User: The target is a DUF3006 domain-containing protein from Clostridia.

Target sequence: MICIVDRIEETTAVCQREDRSVFTLPLSCLPQGVKEGDVLREENGVFKTDPDETSERRKRIRQKMKNLFSLAPVFLS

Starting minibinder: QNHKKDFKALKKLYKQLKKAHPKVFKKIGKDSKSYDKFFDDAEDNFEDKEEKITDFTIDKLLDILLNIAKDLAEELKKEQ

Model: The structures and the effects of each sequence change are all inferred from computer predictions, not measured.

User: In the binder's third helix, Asp63 forms a salt bridge with target Lys64, and Leu65 rests on target Leu68. Is Asp63→Gly/Leu65→Tyr predicted to favour binding or disfavour it?

Model: Disfavour it, so the starting sequence remains the working design. The variant has no reliable placement on the target. Glycine may loosen the helix, or tyrosine may be too bulky beside Leu68.

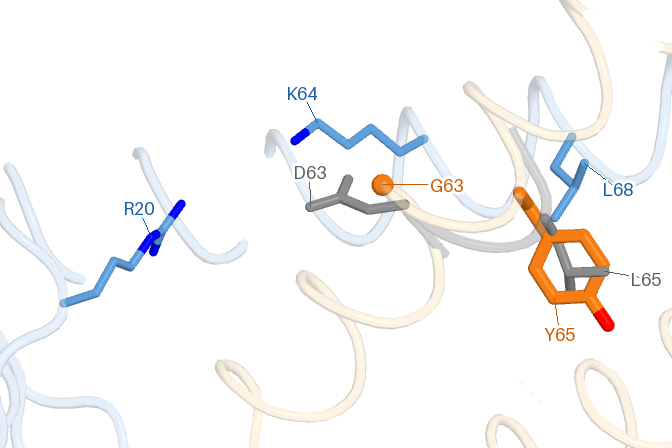
Asp63→Gly/Leu65→Tyr near target Arg20, Lys64 and Leu68, with old side chains in gray, new ones in orange and target residues in blue. Each close-up shows one of several predicted models, with close polar atoms joined by dashes; the description keeps to bonds found in a majority of the models.

User: Binder Leu10, in the first helix, touches target Met65 and Phe69, while loop residue Lys52 grazes Glu36. In the third helix, Leu62 meets target Ile61, Lys64 and Met65, and Leu76 meets Phe75. Is Leu10→Tyr/Lys52→Glu/Leu62→Ile/Leu76→Met bad news for predicted binding?

Model: Yes, very bad news, and no dependable complex emerges. Reshaping both leucines around target Met65 may spoil a close fit, though any of the four substitutions could contribute.

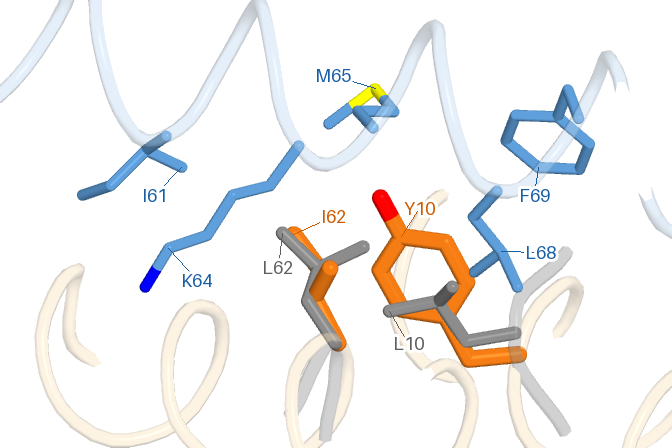
Leu10→Tyr and Leu62→Ile with target Ile61, Lys64, Met65, Leu68 and Phe69.

User: Binder Gln16, in the first helix, lies against target Leu76, and Asp55, in the third, against target Ile61. Does Gln16→Phe/Asp55→Arg improve modelled binding, or is it a liability?

Model: It's a liability, and the binder's position becomes uncertain. The new arginine could be repelled by target Arg57 and Arg58, but its effect cannot be separated from the phenylalanine's.

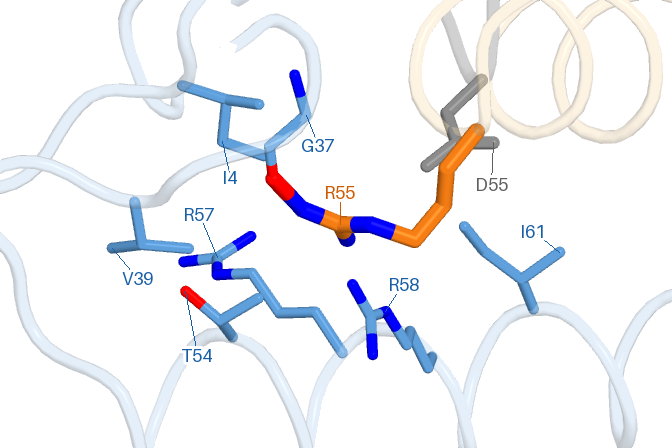
Asp55→Arg with target Ile4, Gly37, Val39, Thr54, Arg57, Arg58 and Ile61.

User: Binder His21, in the first helix, hydrogen-bonds to the backbone of target Phe75, which Ala73 touches from the third helix. Does His21→Met/Ala73→Met confer improved recognition in the predictions?

Model: No; predicted recognition is about the same, and the working design stays. Met21 makes no lasting contact, while Met73 reaches target Leu71, Val74 and Phe75. Binder Leu17 shifts from target Leu76 to Phe75, and binder Leu66 picks up Asn67. The added packing may offset the lost hydrogen bond.

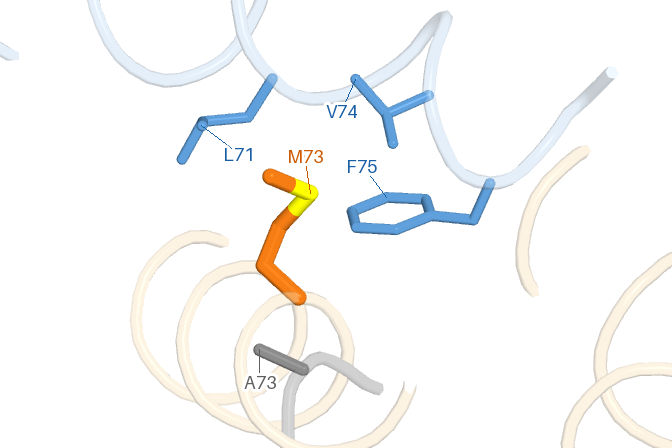
Ala73→Met with target Leu71, Val74 and Phe75.

User: Binder Leu13, in the first helix, nestles against target Leu68, Phe69 and Ala72. Binder Leu62 covers Ile61, Lys64 and Met65, Leu65 touches Leu68, and Ala73 touches Phe75. With Leu13→Ser/Leu62→Phe/Leu65→Asn/Ala73→Glu, would you expect a stronger or weaker binder?

Model: Much weaker, by prediction, with no trustworthy bound arrangement. Three nonpolar side chains turn polar against an oily surface, probably sacrificing hydrophobic burial, and Phe62 may add crowding.

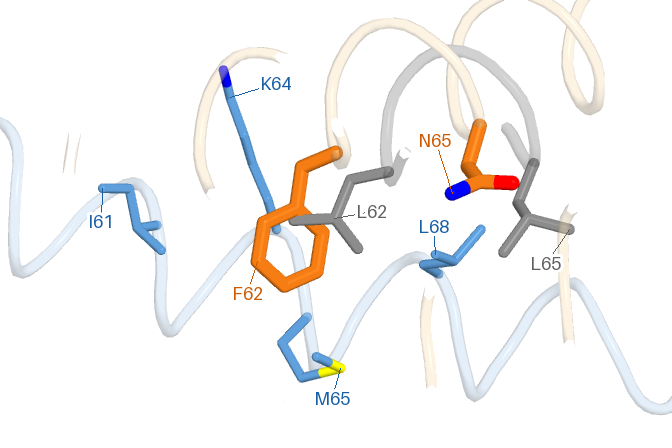
Leu62→Phe and Leu65→Asn with target Ile61, Lys64, Met65 and Leu68.

User: Binder Asp63 pairs with target Lys64. Does Asp63→Ala alone favour or disfavour predicted binding?

Model: Neither, it seems, so it is not carried forward. Ala63 has no regular contact, and binder Ala9 now touches target Phe69. The salt bridge looks dispensable, suggesting that the earlier Asp63→Gly/Leu65→Tyr variant suffered from something other than the lost charge.

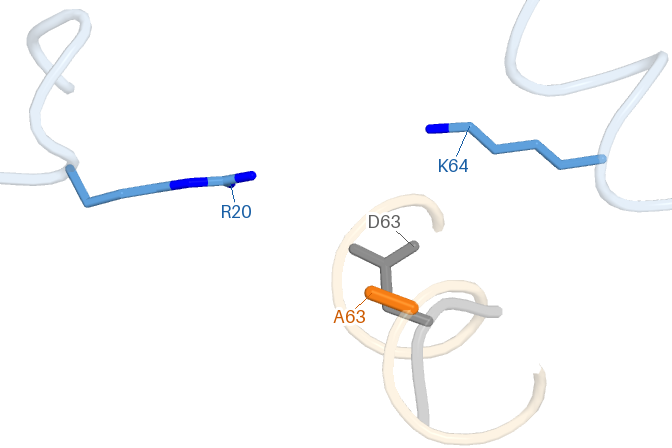
Asp63→Ala with target Arg20 and Lys64.

User: Binder His21 has its hydrogen bond to target Phe75, while Asp44, in the second helix, has no consistent contact. Is His21→Trp/Asp44→Tyr bad news for modelled binding?

Model: No, it's good news, and this becomes the working design. Trp21 trades the hydrogen bond for packing against Phe75. Binder Leu17 also gains target Phe75, Leu62 gains Leu68, and Leu66 gains Asn67. A broad aromatic ring plausibly suits this nonpolar patch. Tyr44 still lacks a stable contact, but an indirect contribution remains possible.

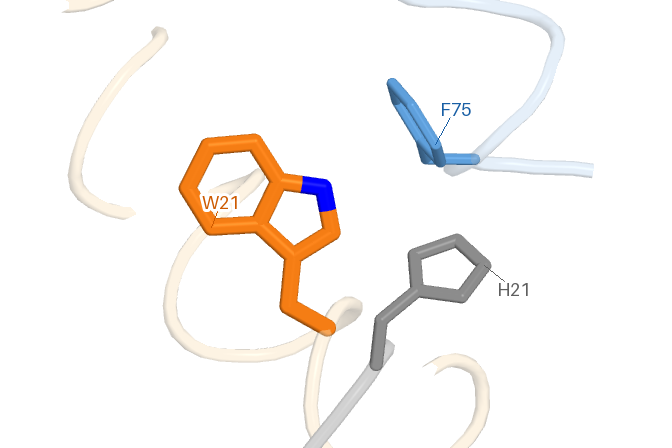
His21→Trp with target Phe75.

User: Gln1, at the binder's N-terminus, hydrogen-bonds to target Arg62. Is Gln1→Trp expected to improve binding, or is it a liability?

Model: Neither; it's neutral in the predictions, and Gln1 stays. Trp1 lies against target Arg58 and Ile61, but binder Asp55 loses Ile61, Leu62 loses Leu68, and Ala69 loses Leu71. The gains and losses may cancel.

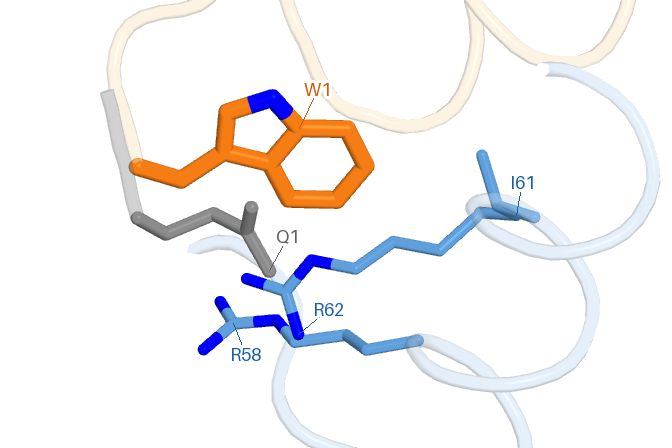
Gln1→Trp with target Arg58, Ile61 and Arg62.

User: Binder Gln1 bonds to target Arg62, and Leu10 sits on target Met65. Does Gln1→Phe/Leu10→Arg confer improved recognition in the modelled complex?

Model: No, predicted recognition worsens sharply, and no credible complex forms. Since position 1 tolerates tryptophan, Arg10 is the likelier cause, as it would push a charge against nonpolar Met65.

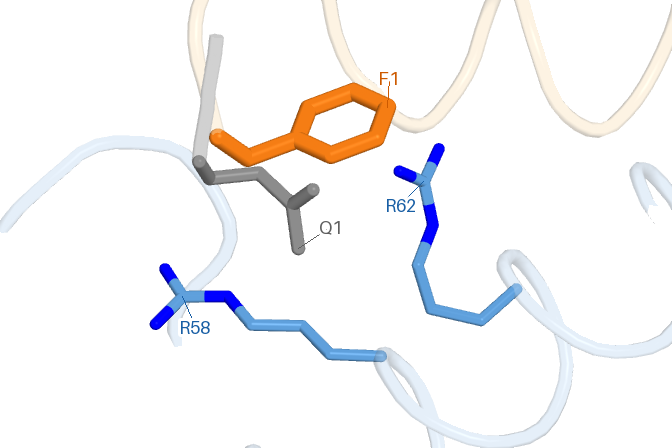
Gln1→Phe with target Arg58 and Arg62, the variant overlaid on the earlier design's pose.

User: Binder Trp21 leans on target Phe75, and Lys52 now forms a salt bridge with target Glu36. Would Trp21→His/Lys52→Pro give a stronger or weaker predicted binder?

Model: Weaker. His21 regains the backbone hydrogen bond, but Pro52 only brushes Glu36, and the contacts that binder Leu17, Leu62 and Leu66 gained alongside tryptophan disappear. This supports a role for Trp21, although the proline and the lost salt bridge could matter too.

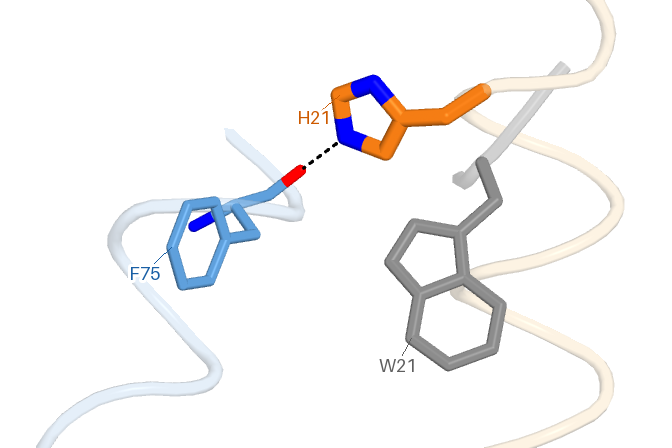
Trp21→His with target Phe75.

User: Binder Phe56, early in the third helix, presses against Asp6 and Gln16 on the target's strands. Does Phe56→Ser favour or disfavour computed binding?

Model: Favours it, and the working design takes Ser56. Serine hydrogen-bonds to target Asp6 and Arg57. This polar site probably prefers a hydroxyl to a ring that covers a charge without bonding to it.

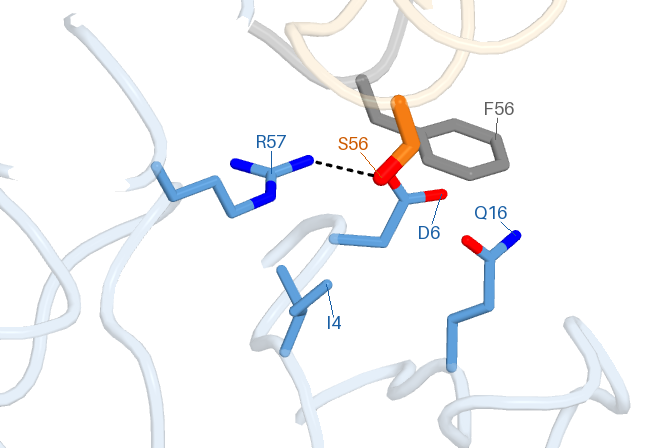
Phe56→Ser with target Ile4, Asp6, Gln16 and Arg57.

User: Given those bonds from binder Ser56 to target Asp6 and Arg57, is Ser56→Thr bad news for predicted binding?

Model: No, it's good news, and Thr56 joins the working design. It loses the Arg57 bond but keeps the one to Asp6, and fits against Asp6 and Gln16. Its extra methyl group likely restores some packing without giving up the hydroxyl. The gain comes despite binder Asp55 now sitting near the like charge of target Asp6.

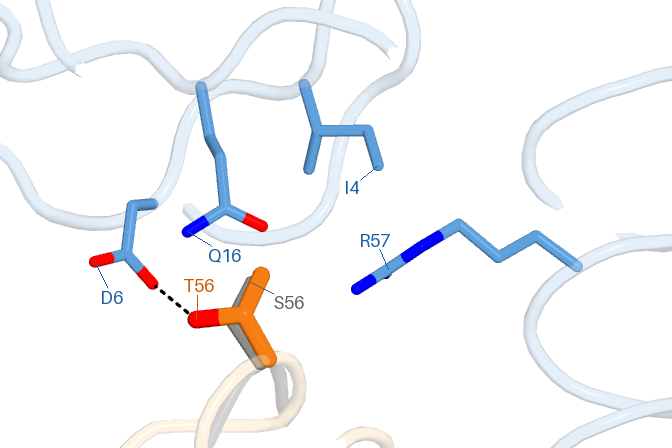
Ser56→Thr with target Ile4, Asp6, Gln16 and Arg57.

User: Binder Glu50, in a loop, has no persistent contact with the target. Does Glu50→Val improve modelled binding, or is it a liability?

Model: It's a liability, so Glu50 stays. Val50 makes no persistent contact either, so the contacts leave this result unexplained.

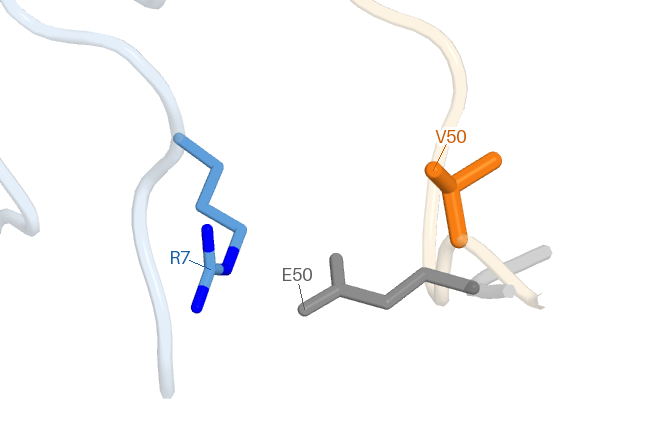
Glu50→Val with target Arg7.

User: Binder loop residue Glu51 has no settled contact. In the third helix, Asp55 pairs with target Arg57, touches Ile61 and lies near Asp6. Binder Lys60 rests on target Arg20, and Ala69 on Leu71 and Phe75. Does Glu51→Lys/Asp55→Ser/Lys60→His/Ala69→Ser confer improved recognition in the predictions?

Model: Yes, predicted recognition improves, and all four enter the working design. Ser55 hydrogen-bonds to target Glu36 and Arg57, its backbone also bonding to Glu36. His60 and Ser69 keep their predecessors' partners, and Lys51 has none. Binder His3 and Thr54 now engage Glu36 as Lys52 lets go, and Thr56 reaches target Ile4. Relieving repulsion near target Asp6 and Arg20 may help, but no single substitution can be credited.

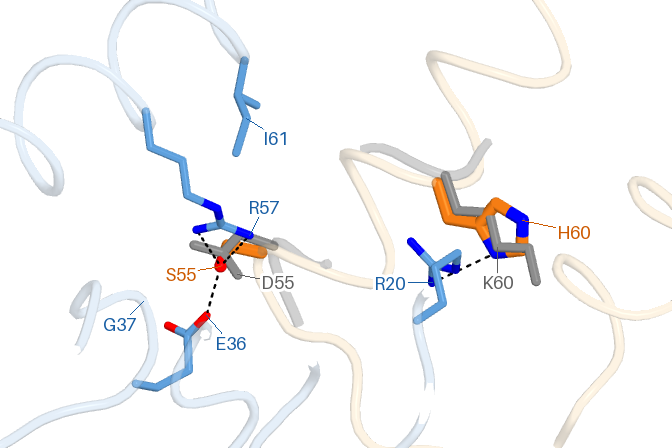
Asp55→Ser and Lys60→His with target Arg20, Glu36, Gly37, Arg57 and Ile61.

User: In the binder's first helix, Asp6 pairs with target Arg62 and touches Met65, while Leu17 meets Phe75 and Leu76. Binder Asp63 pairs with Lys64, and Ser69 touches Leu71 and Phe75. With Asp6→Gln/Leu17→Ala/Asp63→Ala/Ser69→Asp, would you expect a stronger or weaker binder?

Model: Far weaker, by prediction, with no convincing placement. Asp63→Ala was neutral earlier, so suspicion falls on the others: Gln6 gives up a charge pair, Ala17 removes nonpolar bulk, and Asp69 puts a charge beside hydrophobic residues.

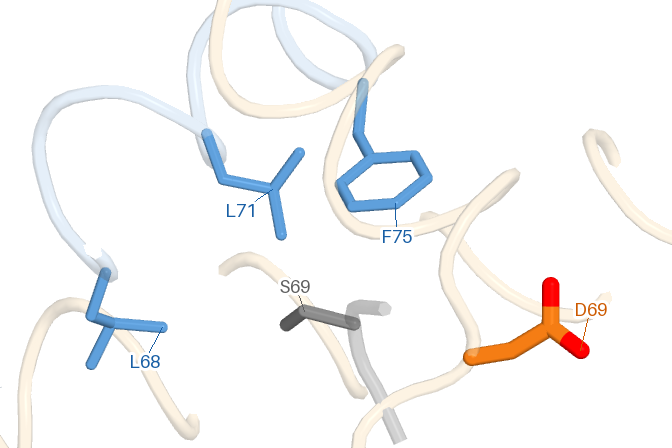
Ser69→Asp with target Leu68, Leu71 and Phe75, the variant overlaid on the earlier design's pose.

User: Binder Asp6 contacts target Arg62 and Met65, and Leu72, in the third helix, touches target Phe75. Does Asp6→Glu/Leu72→Gln favour or disfavour predicted binding?

Model: Disfavours it, so the working design stands. Glu6 keeps Met65 but loses the salt bridge, Gln72 still touches Phe75, and binder Leu17 slips off target Leu76. Glutamate may be too long for the charge pair, or glutamine too polar for Phe75.

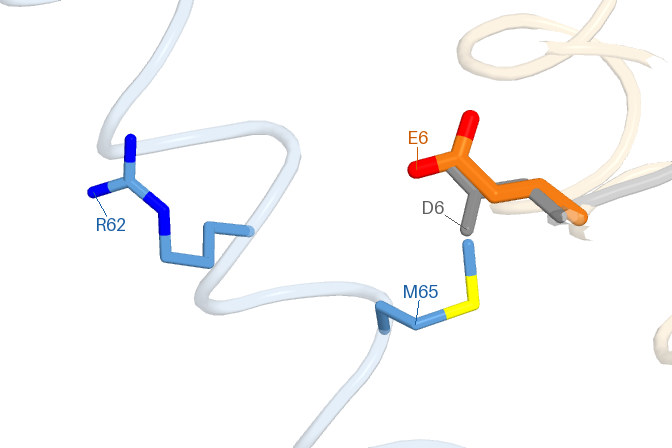
Asp6→Glu with target Arg62 and Met65.

User: Which design is best overall, and what does this target want?

Model: The best carries His21→Trp/Asp44→Tyr/Glu51→Lys/Asp55→Ser/Phe56→Thr/Lys60→His/Ala69→Ser. It is predicted to bind far better than the start, with a confidently modelled interface.

Final sequence: QNHKKDFKALKKLYKQLKKAWPKVFKKIGKDSKSYDKFFDDAEYNFEDKEKKITSTTIDHLLDILLNISKDLAEELKKEQ

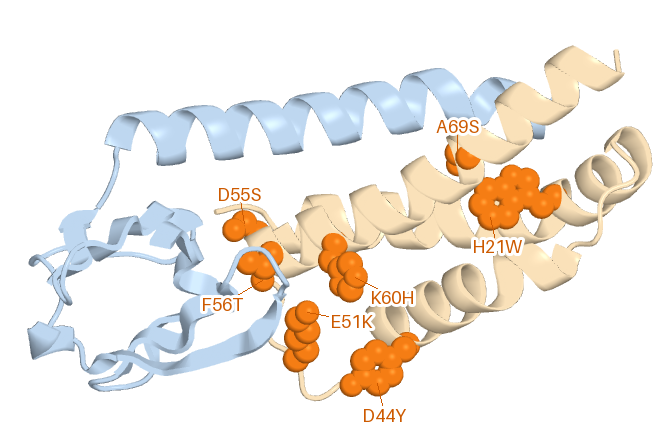
The whole final complex, with the target in pale blue, the binder in pale orange and side chains that differ from the start as orange spheres.

The predictions favour nonpolar cover along the target's helical surface from Ile61 to Leu76. Binder leucines 10, 13, 62, 65 and 66 supply much of it, while Leu17, Trp21, Leu72 and Ala73 gather around target Phe75. At the polar patch of target Asp6, Glu36 and Arg57, they favour small hydroxyl side chains. Threonine at binder position 56 has the clearest support, and serine at 55 was tested only in combination. Binder Asp6 seems worth keeping opposite target Arg62, whereas the salt bridge from Asp63 appears optional.

The predictions argue against adding charge or losing hydrophobic bulk along the nonpolar face, and against reshaping the leucines around target Met65, though that evidence comes from combined substitutions. They also disfavour returning to phenylalanine at binder position 56, or placing valine at 50, even though that loop position has no lasting contact with the target.